# Mutating a nanobody against a bacterial DNA polymerase subunit beta

The nanobody covered a highly charged surface of bacterial DNA polymerase subunit beta. A helical stretch offered glutamates beside a small hydrophobic patch, a second helical stretch offered basic side chains, and neighboring loops carried both kinds of charge. All the structures and binding outcomes described here were computational predictions, not experimental measurements.

Target sequence, possibly a single domain of the protein: MKKTPPSKPRKVKEATIEYAVRKIKVNSAVVRERIPFDPKKIAAFCKRWKISEFSFFGSVLREDFRPDSDVDVLVSFEPNAGWSLFDLVSMQEELEVMFKRKVDLVEKEAIRNPYRRHAILAGREIIHAIN

Starting nanobody: QVQLQESGGGLVQAGGSLRLSCAVSGSTFGIRAKGWYRQAPGKQREFVASIFGSGYLDYRDSVKGRFTISRDNAKNTVYLQMNSLKPEDTAVYYCNAWARGTGGSSPGEDYWGQGTQVTVSS

Folding the sequences together gives this model.
């Protein structure tokens, strides 16, 4: 599959939020070698939990990842998802089953520190995004 | 330690049904999922179905619509209802539990039962 990421689609009317279509040619071989997962199950998880973007970040993307390392996951939700803190715990526990290890789930829009936010976004690997 | 004991296997004709049970005992703290795997002779053990602590149900595609996983928390028991059985379903069925490790970064652990034979004749 070829395509470089396109420019973002032109913004539509305010009543319709268009998520950028991202043809992500993800080199997931690095991540999948380290933590086996099924992309179809991640997509279904995202659909069920109204996740608009699912990314890995942190050590799973670096050479210092170890077999016992935690997995850091960054998520954004669709507008009006309305999940409670208990729902976030459920999401994290489901991901722990899927990845067979501790998962630290972070919500992108909840990151307050601008330096931490910039570092995470710059280094993240997007696995699933809504078209 | 978590201990798992399967029951309910047997011989059944194609198209028939069986219900497997798995009694779960011992220390269950940290268990995030319970489920079923199967292994036919000469093949690798393969996933069949899982029920997550959240209640989410996950199935191998080839058994969707035919198998149903459920649990009874009061009895600490997990069930697999197998309908419309096919000769390809013949295997030893293992109950499984996965527990997240304690103490930071430790990987989780799988616990396995001894297995129960399911044989589907044509």
């Amino acid at each position: 599959m070829k395509k470089t990421p396109p420019s973002k689609p032109r913004k539509v009317k305010e009543a319709t939020i268009e998520y950028a279509v991202r043809k992500i040619k993800v080199n997931s071989a690095v991540v999948r070698e380290r933590i086996p997962f099924d992309p179809k199950k991640i997509a279904a998880f995202c659909k069920r939990w109204k996740i608009s973007e699912f990314s890995f970040f942190g050590s799973v993307l670096r050479e210092d990842f170890r077999p016992d390392s935690d997995v850091d996951v960054l998520v954004s939700f669709e507008p009006n998802a309305g999940w409670s803190l208990f729902d976030l715990v459920s999401m994290q526990e489901e991901l722990e089953v899927m990845f067979k290890r501790k998962v630290d789930l972070v919500e992108k829009e909840a990151i307050r520190n601008p330096y931490r936010r910039h570092a995470i976004l710059a280094g993240r690997e997007i696995i699933h995004a809504i078209n | 330690q978590v201990q798992l004991q399967e029951s309910g296997g047997g011989l059944v004709q194609a198209g028939g049904s069986l219900r497997l049970s798995c009694a779960v005992s011992g220390s269950t703290f940290g268990i995030r999922a319970k489920g079923w795997y199967r292994q036919a002779p000469g093949k690798q053990r393969e996933f069949v179905a899982s029920i997550f602590g959240s209640g989410y149900l996950d199935y191998r595609d080839s058994v969707k619509g035919r198998f149903t996983i459920s649990r009874d928390n009061a009895k600490n028991t997990v069930y697999l209802q197998m309908n419309s059985l096919k000769p390809e379903d013949t295997a030893v069925y293992y109950c499984n539990a996965w527990a997240r490790g304690t103490g930071g970064s430790s990987p989780g652990e799988d616990y396995w039962g001894q297995g129960t034979q399911v044989t589907v004749s044509s």

Residues were numbered sequentially along each chain, not by an antibody scheme. In the starting model, the nanobody's CDR1 placed R32 against target E93 and E96, and A33 against V97. In CDR2, F52 lay across target E94, V97 and M98, while CDR3 reached toward the loops. A script chose the mutations, all in the nanobody, and each candidate was compared with its parent, the best design up to that point.

Candidate 1 carried G53R in CDR2, where the glycine had made no steady contact with the target. It was far inferior by the score and was discarded. The model could not place it with confidence, so no new contacts could be read. Glycine permits backbone shapes that other residues resist, and the loop in this parent may have accommodated arginine poorly.

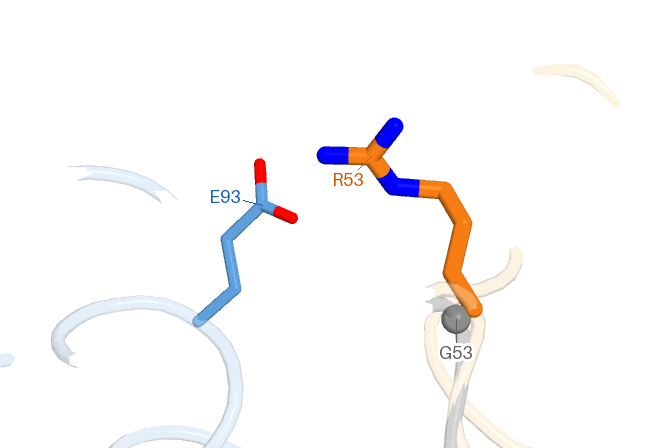
G53R overlaid on the parent's pose near target E93, with the old residue in gray, the new side chain in orange and target residues in blue. Throughout, dashed lines are the polar contacts of just the one model drawn; only those that persist from model to model count as bonds in the text.

Candidate 2 combined S54N and Y56L in CDR2 with P107T in CDR3. S54 had touched and hydrogen-bonded to target E94, Y56 had rested on R48, and P107 had leaned on D68. Predicted binding was greatly reduced, and the starting design remained the parent. No reliable binding mode emerged, and the loss could not be assigned to any one of the mutations.

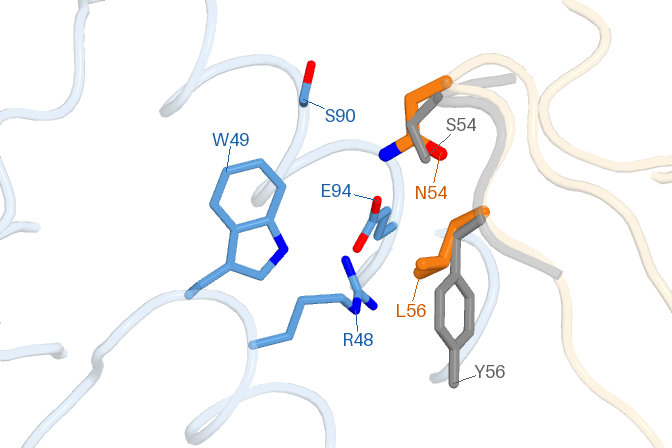
S54N and Y56L overlaid on the parent's pose, with target R48, W49, S90 and E94.

Candidate 3 made the single change Y56F, removing the hydroxyl from the ring that lay against target R48. This was predicted to impair binding severely, and it was dropped. Its placement on the target was uncertain. An aromatic ring alone seemed insufficient here, although the parent's contacts showed no hydrogen bond that would explain a need for the hydroxyl.

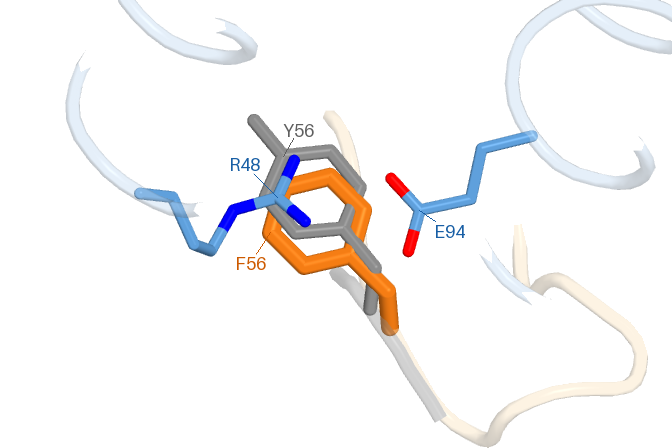
Y56F with target R48 and E94.

Candidate 4 introduced S54T at the CDR2 serine that hydrogen-bonded to target E94. Predicted binding was improved, and this became the parent. T54 kept both the bond and the packing with E94 and also touched S90. Threonine retains a hydroxyl while adding a methyl group, which probably filled a little more space against the helix. The gain came even though nanobody R32 lost its packing on E93 and its salt bridge to E96, and R100 no longer lay against K102.

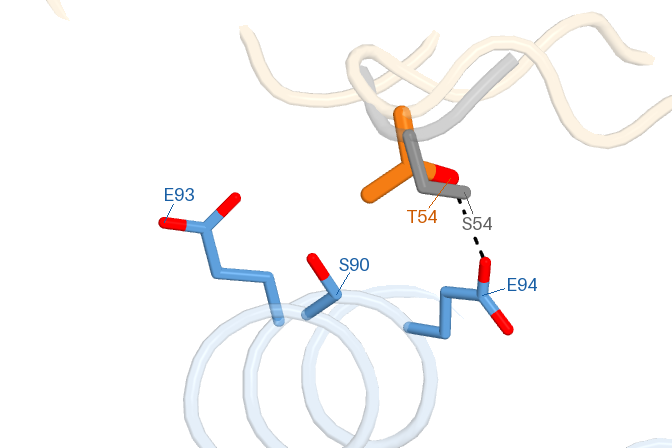
S54T with target S90, E93 and E94.

Candidate 5 tested Y56R, replacing the tyrosine beside target R48 with a long, positively charged side chain. It proved far inferior by the score, so the tyrosine stayed. The model settled on no dependable arrangement. Losing the ring and bringing a positive charge toward R48 were both plausible costs.

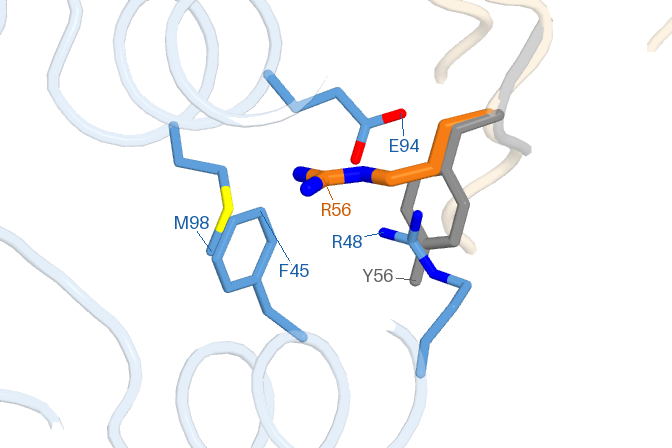
Y56R overlaid on the parent's pose, with target F45, R48, E94 and M98.

Candidate 6 carried P107R in CDR3, where proline had touched target D68. The mutation was predicted to improve binding and was carried forward alongside S54T. R107 rested against target P67, while nanobody R100 gained packing on E96 and K102, despite sharing the lysine's charge. The new arginine formed no salt bridge, so the benefit may have come from a longer side chain or from CDR3 settling differently without the proline.

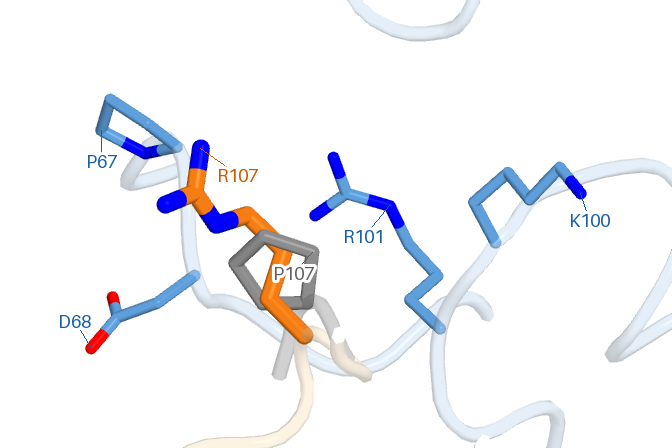
P107R with target P67, D68, K100 and R101.

Candidate 7 brought together D58E in CDR2 and S105D and S106Q in CDR3. D58 had formed a salt bridge with target K41, and S105 had only grazed D68 and K102. S106 had nestled against S69, D70 and K102, with backbone-to-backbone hydrogen bonds to D68 and K102 and further hydrogen bonds to D68 and D70. Predicted binding was sharply reduced, and the parent was kept. The model gave no trustworthy complex. An added acid near D68, crowding at position 106 or a displaced salt bridge could each have contributed.

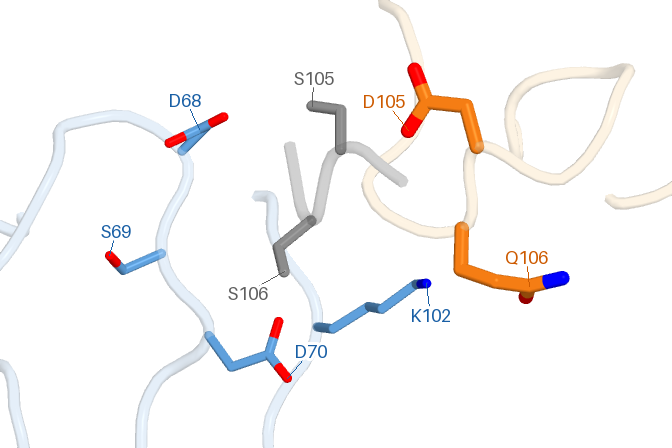
S105D and S106Q overlaid on the parent's pose, with target D68, S69, D70 and K102.

Candidate 8 changed that closely held serine alone, with S106F placing a large ring where the hydroxyl had bonded to target D68 and D70. It was inferior by the score and was set aside. F106 preserved the backbone pairing with D68 and K102 and still touched S69, D70 and K102, but the other hydrogen bonds disappeared. A bulky hydrophobic group probably fitted this polar site poorly.

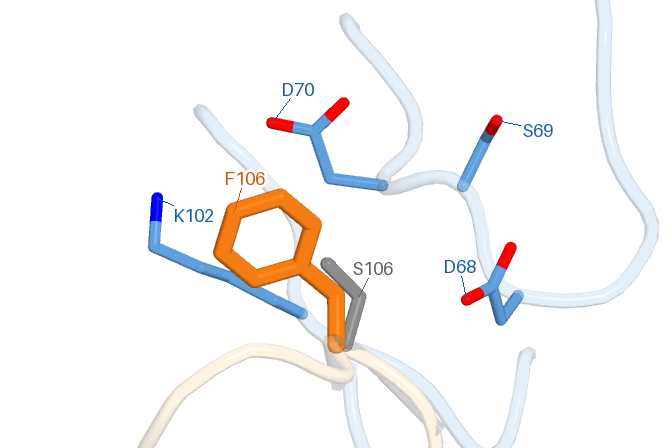
S106F with target D68, S69, D70 and K102.

Candidate 9 made the mutation R107T, shortening the CDR3 side chain that lay on target P67. This was predicted to impair binding greatly, so arginine was retained. The nanobody could no longer be positioned reliably. Threonine may have given too little reach or an unsuitable loop shape, but the loss of one modest contact did not explain so large a drop.

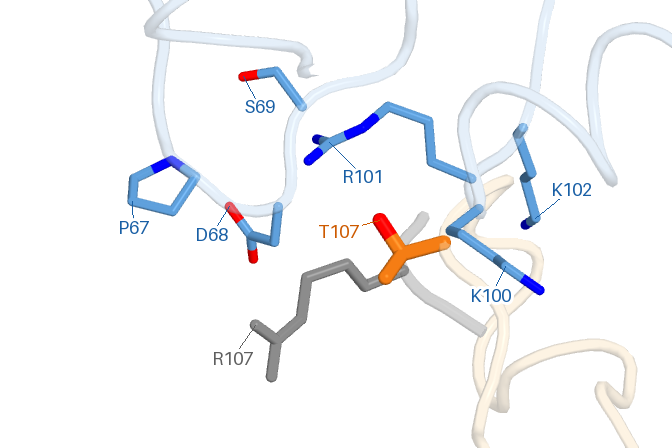
R107T overlaid on the parent's pose, with target P67, D68, S69, K100, R101 and K102.

Candidate 10 tried S106A, removing the hydroxyl from the serine beside target D68 and D70 without adding bulk. Predicted binding was essentially unchanged, and the parent stayed in place. A106 kept the same backbone pairing and packing as F106 had, and lost the same hydrogen bonds. The hydroxyl therefore seemed dispensable, which pointed to size as the likelier problem with phenylalanine.

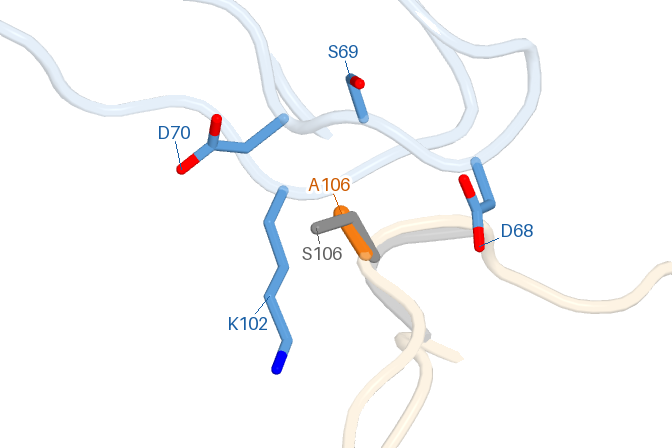
S106A with target D68, S69, D70 and K102.

Candidate 11 combined G53R in CDR2 with G101S and E109T in CDR3. Nanobody G101 had only brushed target K102, and neither G53 nor E109 had held a steady contact. The candidate was superior by the score and became the parent with all three mutations. R53 formed a salt bridge with target E93, and nanobody R32 gained one with the same glutamate, while S101 and T109 made no lasting contact. Pairing arginines with this acidic helix was a plausible benefit, but no mutation could take sole credit. G53R alone had fared very poorly in the starting design, so its effect apparently depended on the changes around it.

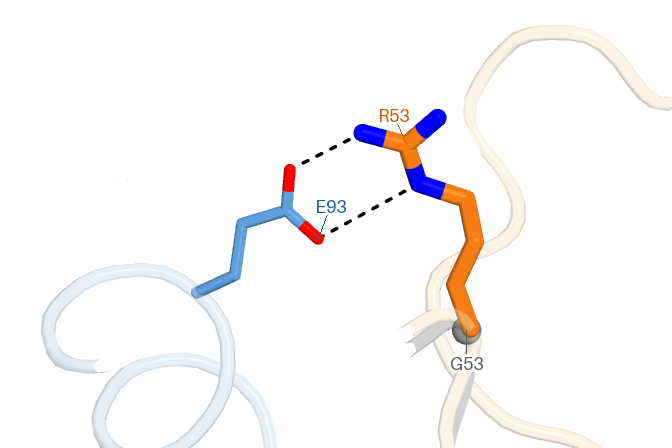
G53R with target E93.

Candidate 12 carried Y56E, offering an acid in place of the ring that rested on target R48. Predicted binding was greatly reduced, and the mutation was rejected. E56 made no salt bridge with R48 and instead sat near the like-charged E94. Nanobody F52 lost its packing on M98, T54 lost its packing on E94, and R107 lost a hydrogen bond to the P67 backbone. Repulsion may have added to the damage, but the poor results with every replacement here suggested a need for tyrosine itself.

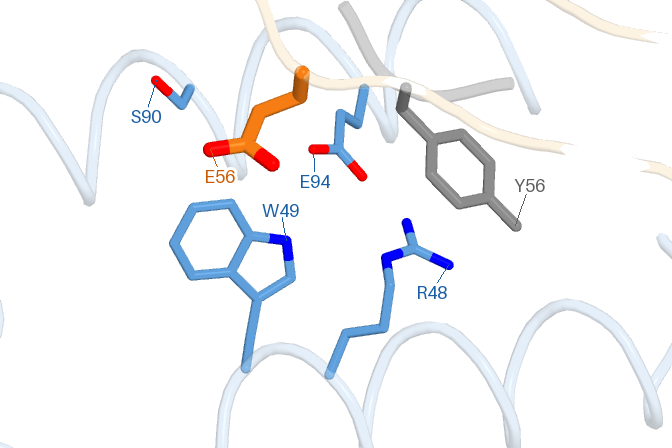
Y56E with target R48, W49, S90 and E94.

Candidate 13 introduced W98S in CDR3, where tryptophan had spread over target E96, V97 and K100. It was far inferior by the score, and the parent was retained. No convincing docked structure resulted. Serine presumably could not replace the broad ring that had covered the valine and the nonpolar stems of its charged neighbors.

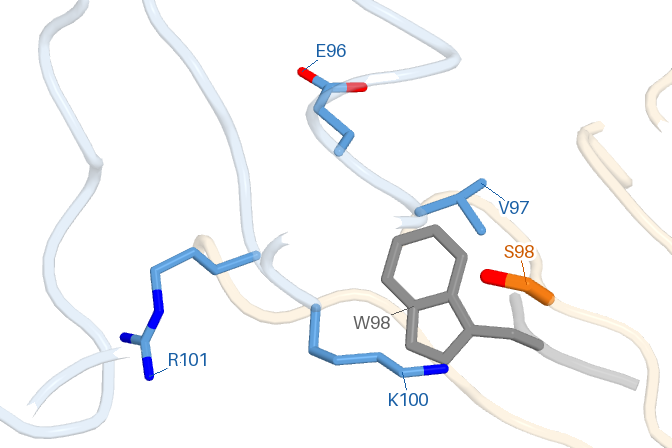
W98S with target E96, V97, K100 and R101.

Candidate 14 reversed a charge with R107E. In this parent, R107 hydrogen-bonded to the backbone of target P67 and touched P67, D68 and the like-charged R101. Predicted binding was about the same, so the parent did not change. E107 still lay against P67 and D68 and formed a salt bridge with R101, while the backbone of nanobody G103 gained a hydrogen bond to K102. These gains may have merely offset the lost bond to P67.

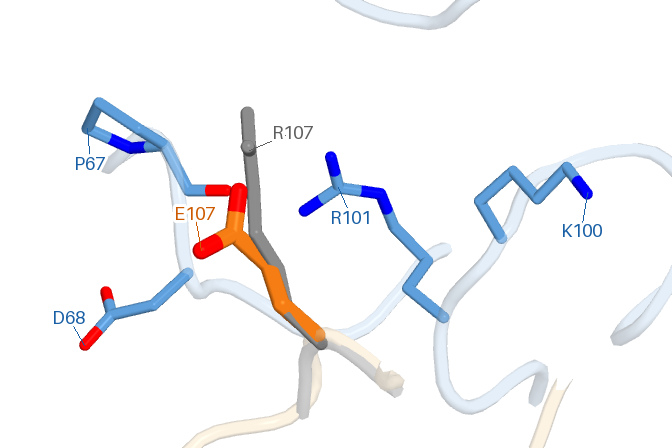
R107E with target P67, D68, K100 and R101.

Candidate 15 used R107I, putting a hydrophobic side chain where arginine had met target P67, D68 and R101. It was comparable to the parent by the score and was not adopted. I107 touched D68 and R101, and nanobody R100 lost its salt bridge with E96. With arginine, glutamate and isoleucine performing alike, packing probably mattered more than charge here. The contacts left unexplained why threonine had fared so much worse in an earlier parent.

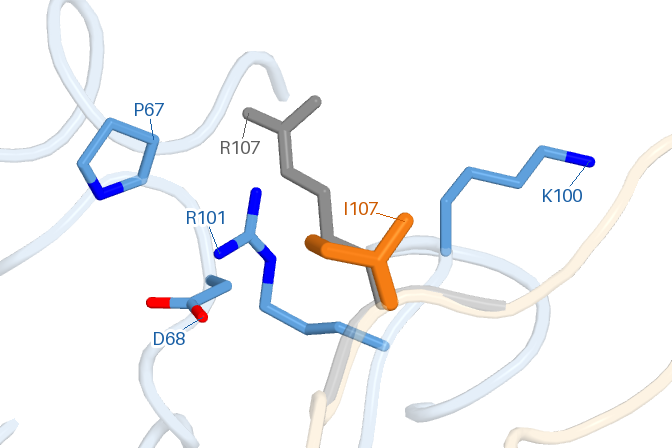
R107I with target P67, D68, K100 and R101.

The best design overall was candidate 11, which carried G53R, S54T, G101S, P107R and E109T. Its predicted binding was greatly improved over the start, and its interface was modelled with confidence.

Final nanobody: QVQLQESGGGLVQAGGSLRLSCAVSGSTFGIRAKGWYRQAPGKQREFVASIFRTGYLDYRDSVKGRFTISRDNAKNTVYLQMNSLKPEDTAVYYCNAWARSTGGSSRGTDYWGQGTQVTVSS

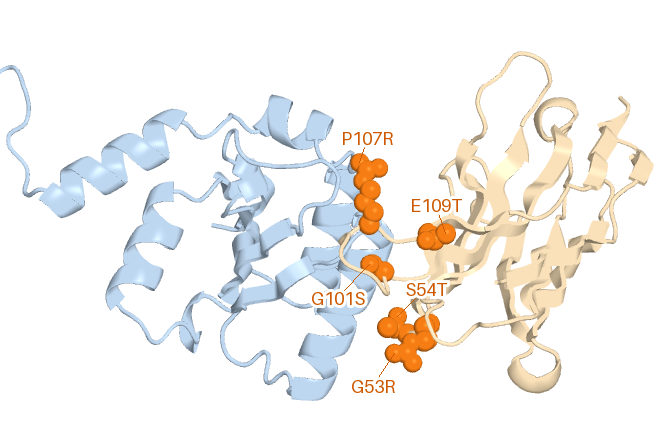
The final complex, with the target in pale blue, the nanobody in pale orange and the side chains that differ from the start as orange spheres.

On the target's acidic helix, the predictions favored aromatic cover surrounded by complementary polar groups. Nanobody W98 and F52 covered V97, threonine at 54 bonded to E94, and arginines at 32, 53 and 100 paired with E93 or E96, though R53 was favorable only in company with other mutations. Nanobody D58 and D110 met target K41 and K100. Of these positions, only 53, 54 and 98 were varied alone, so the other roles rested on modelled contacts.

Elsewhere, the predictions favored tyrosine at nanobody position 56 against target R48, and a small residue at 106 whose backbone could pair with D68 and K102. Position 107 accepted arginine, glutamate or isoleucine against the target loops. The changes to avoid were replacing Y56, shrinking W98 to serine, adding bulk at 106 and placing threonine at 107.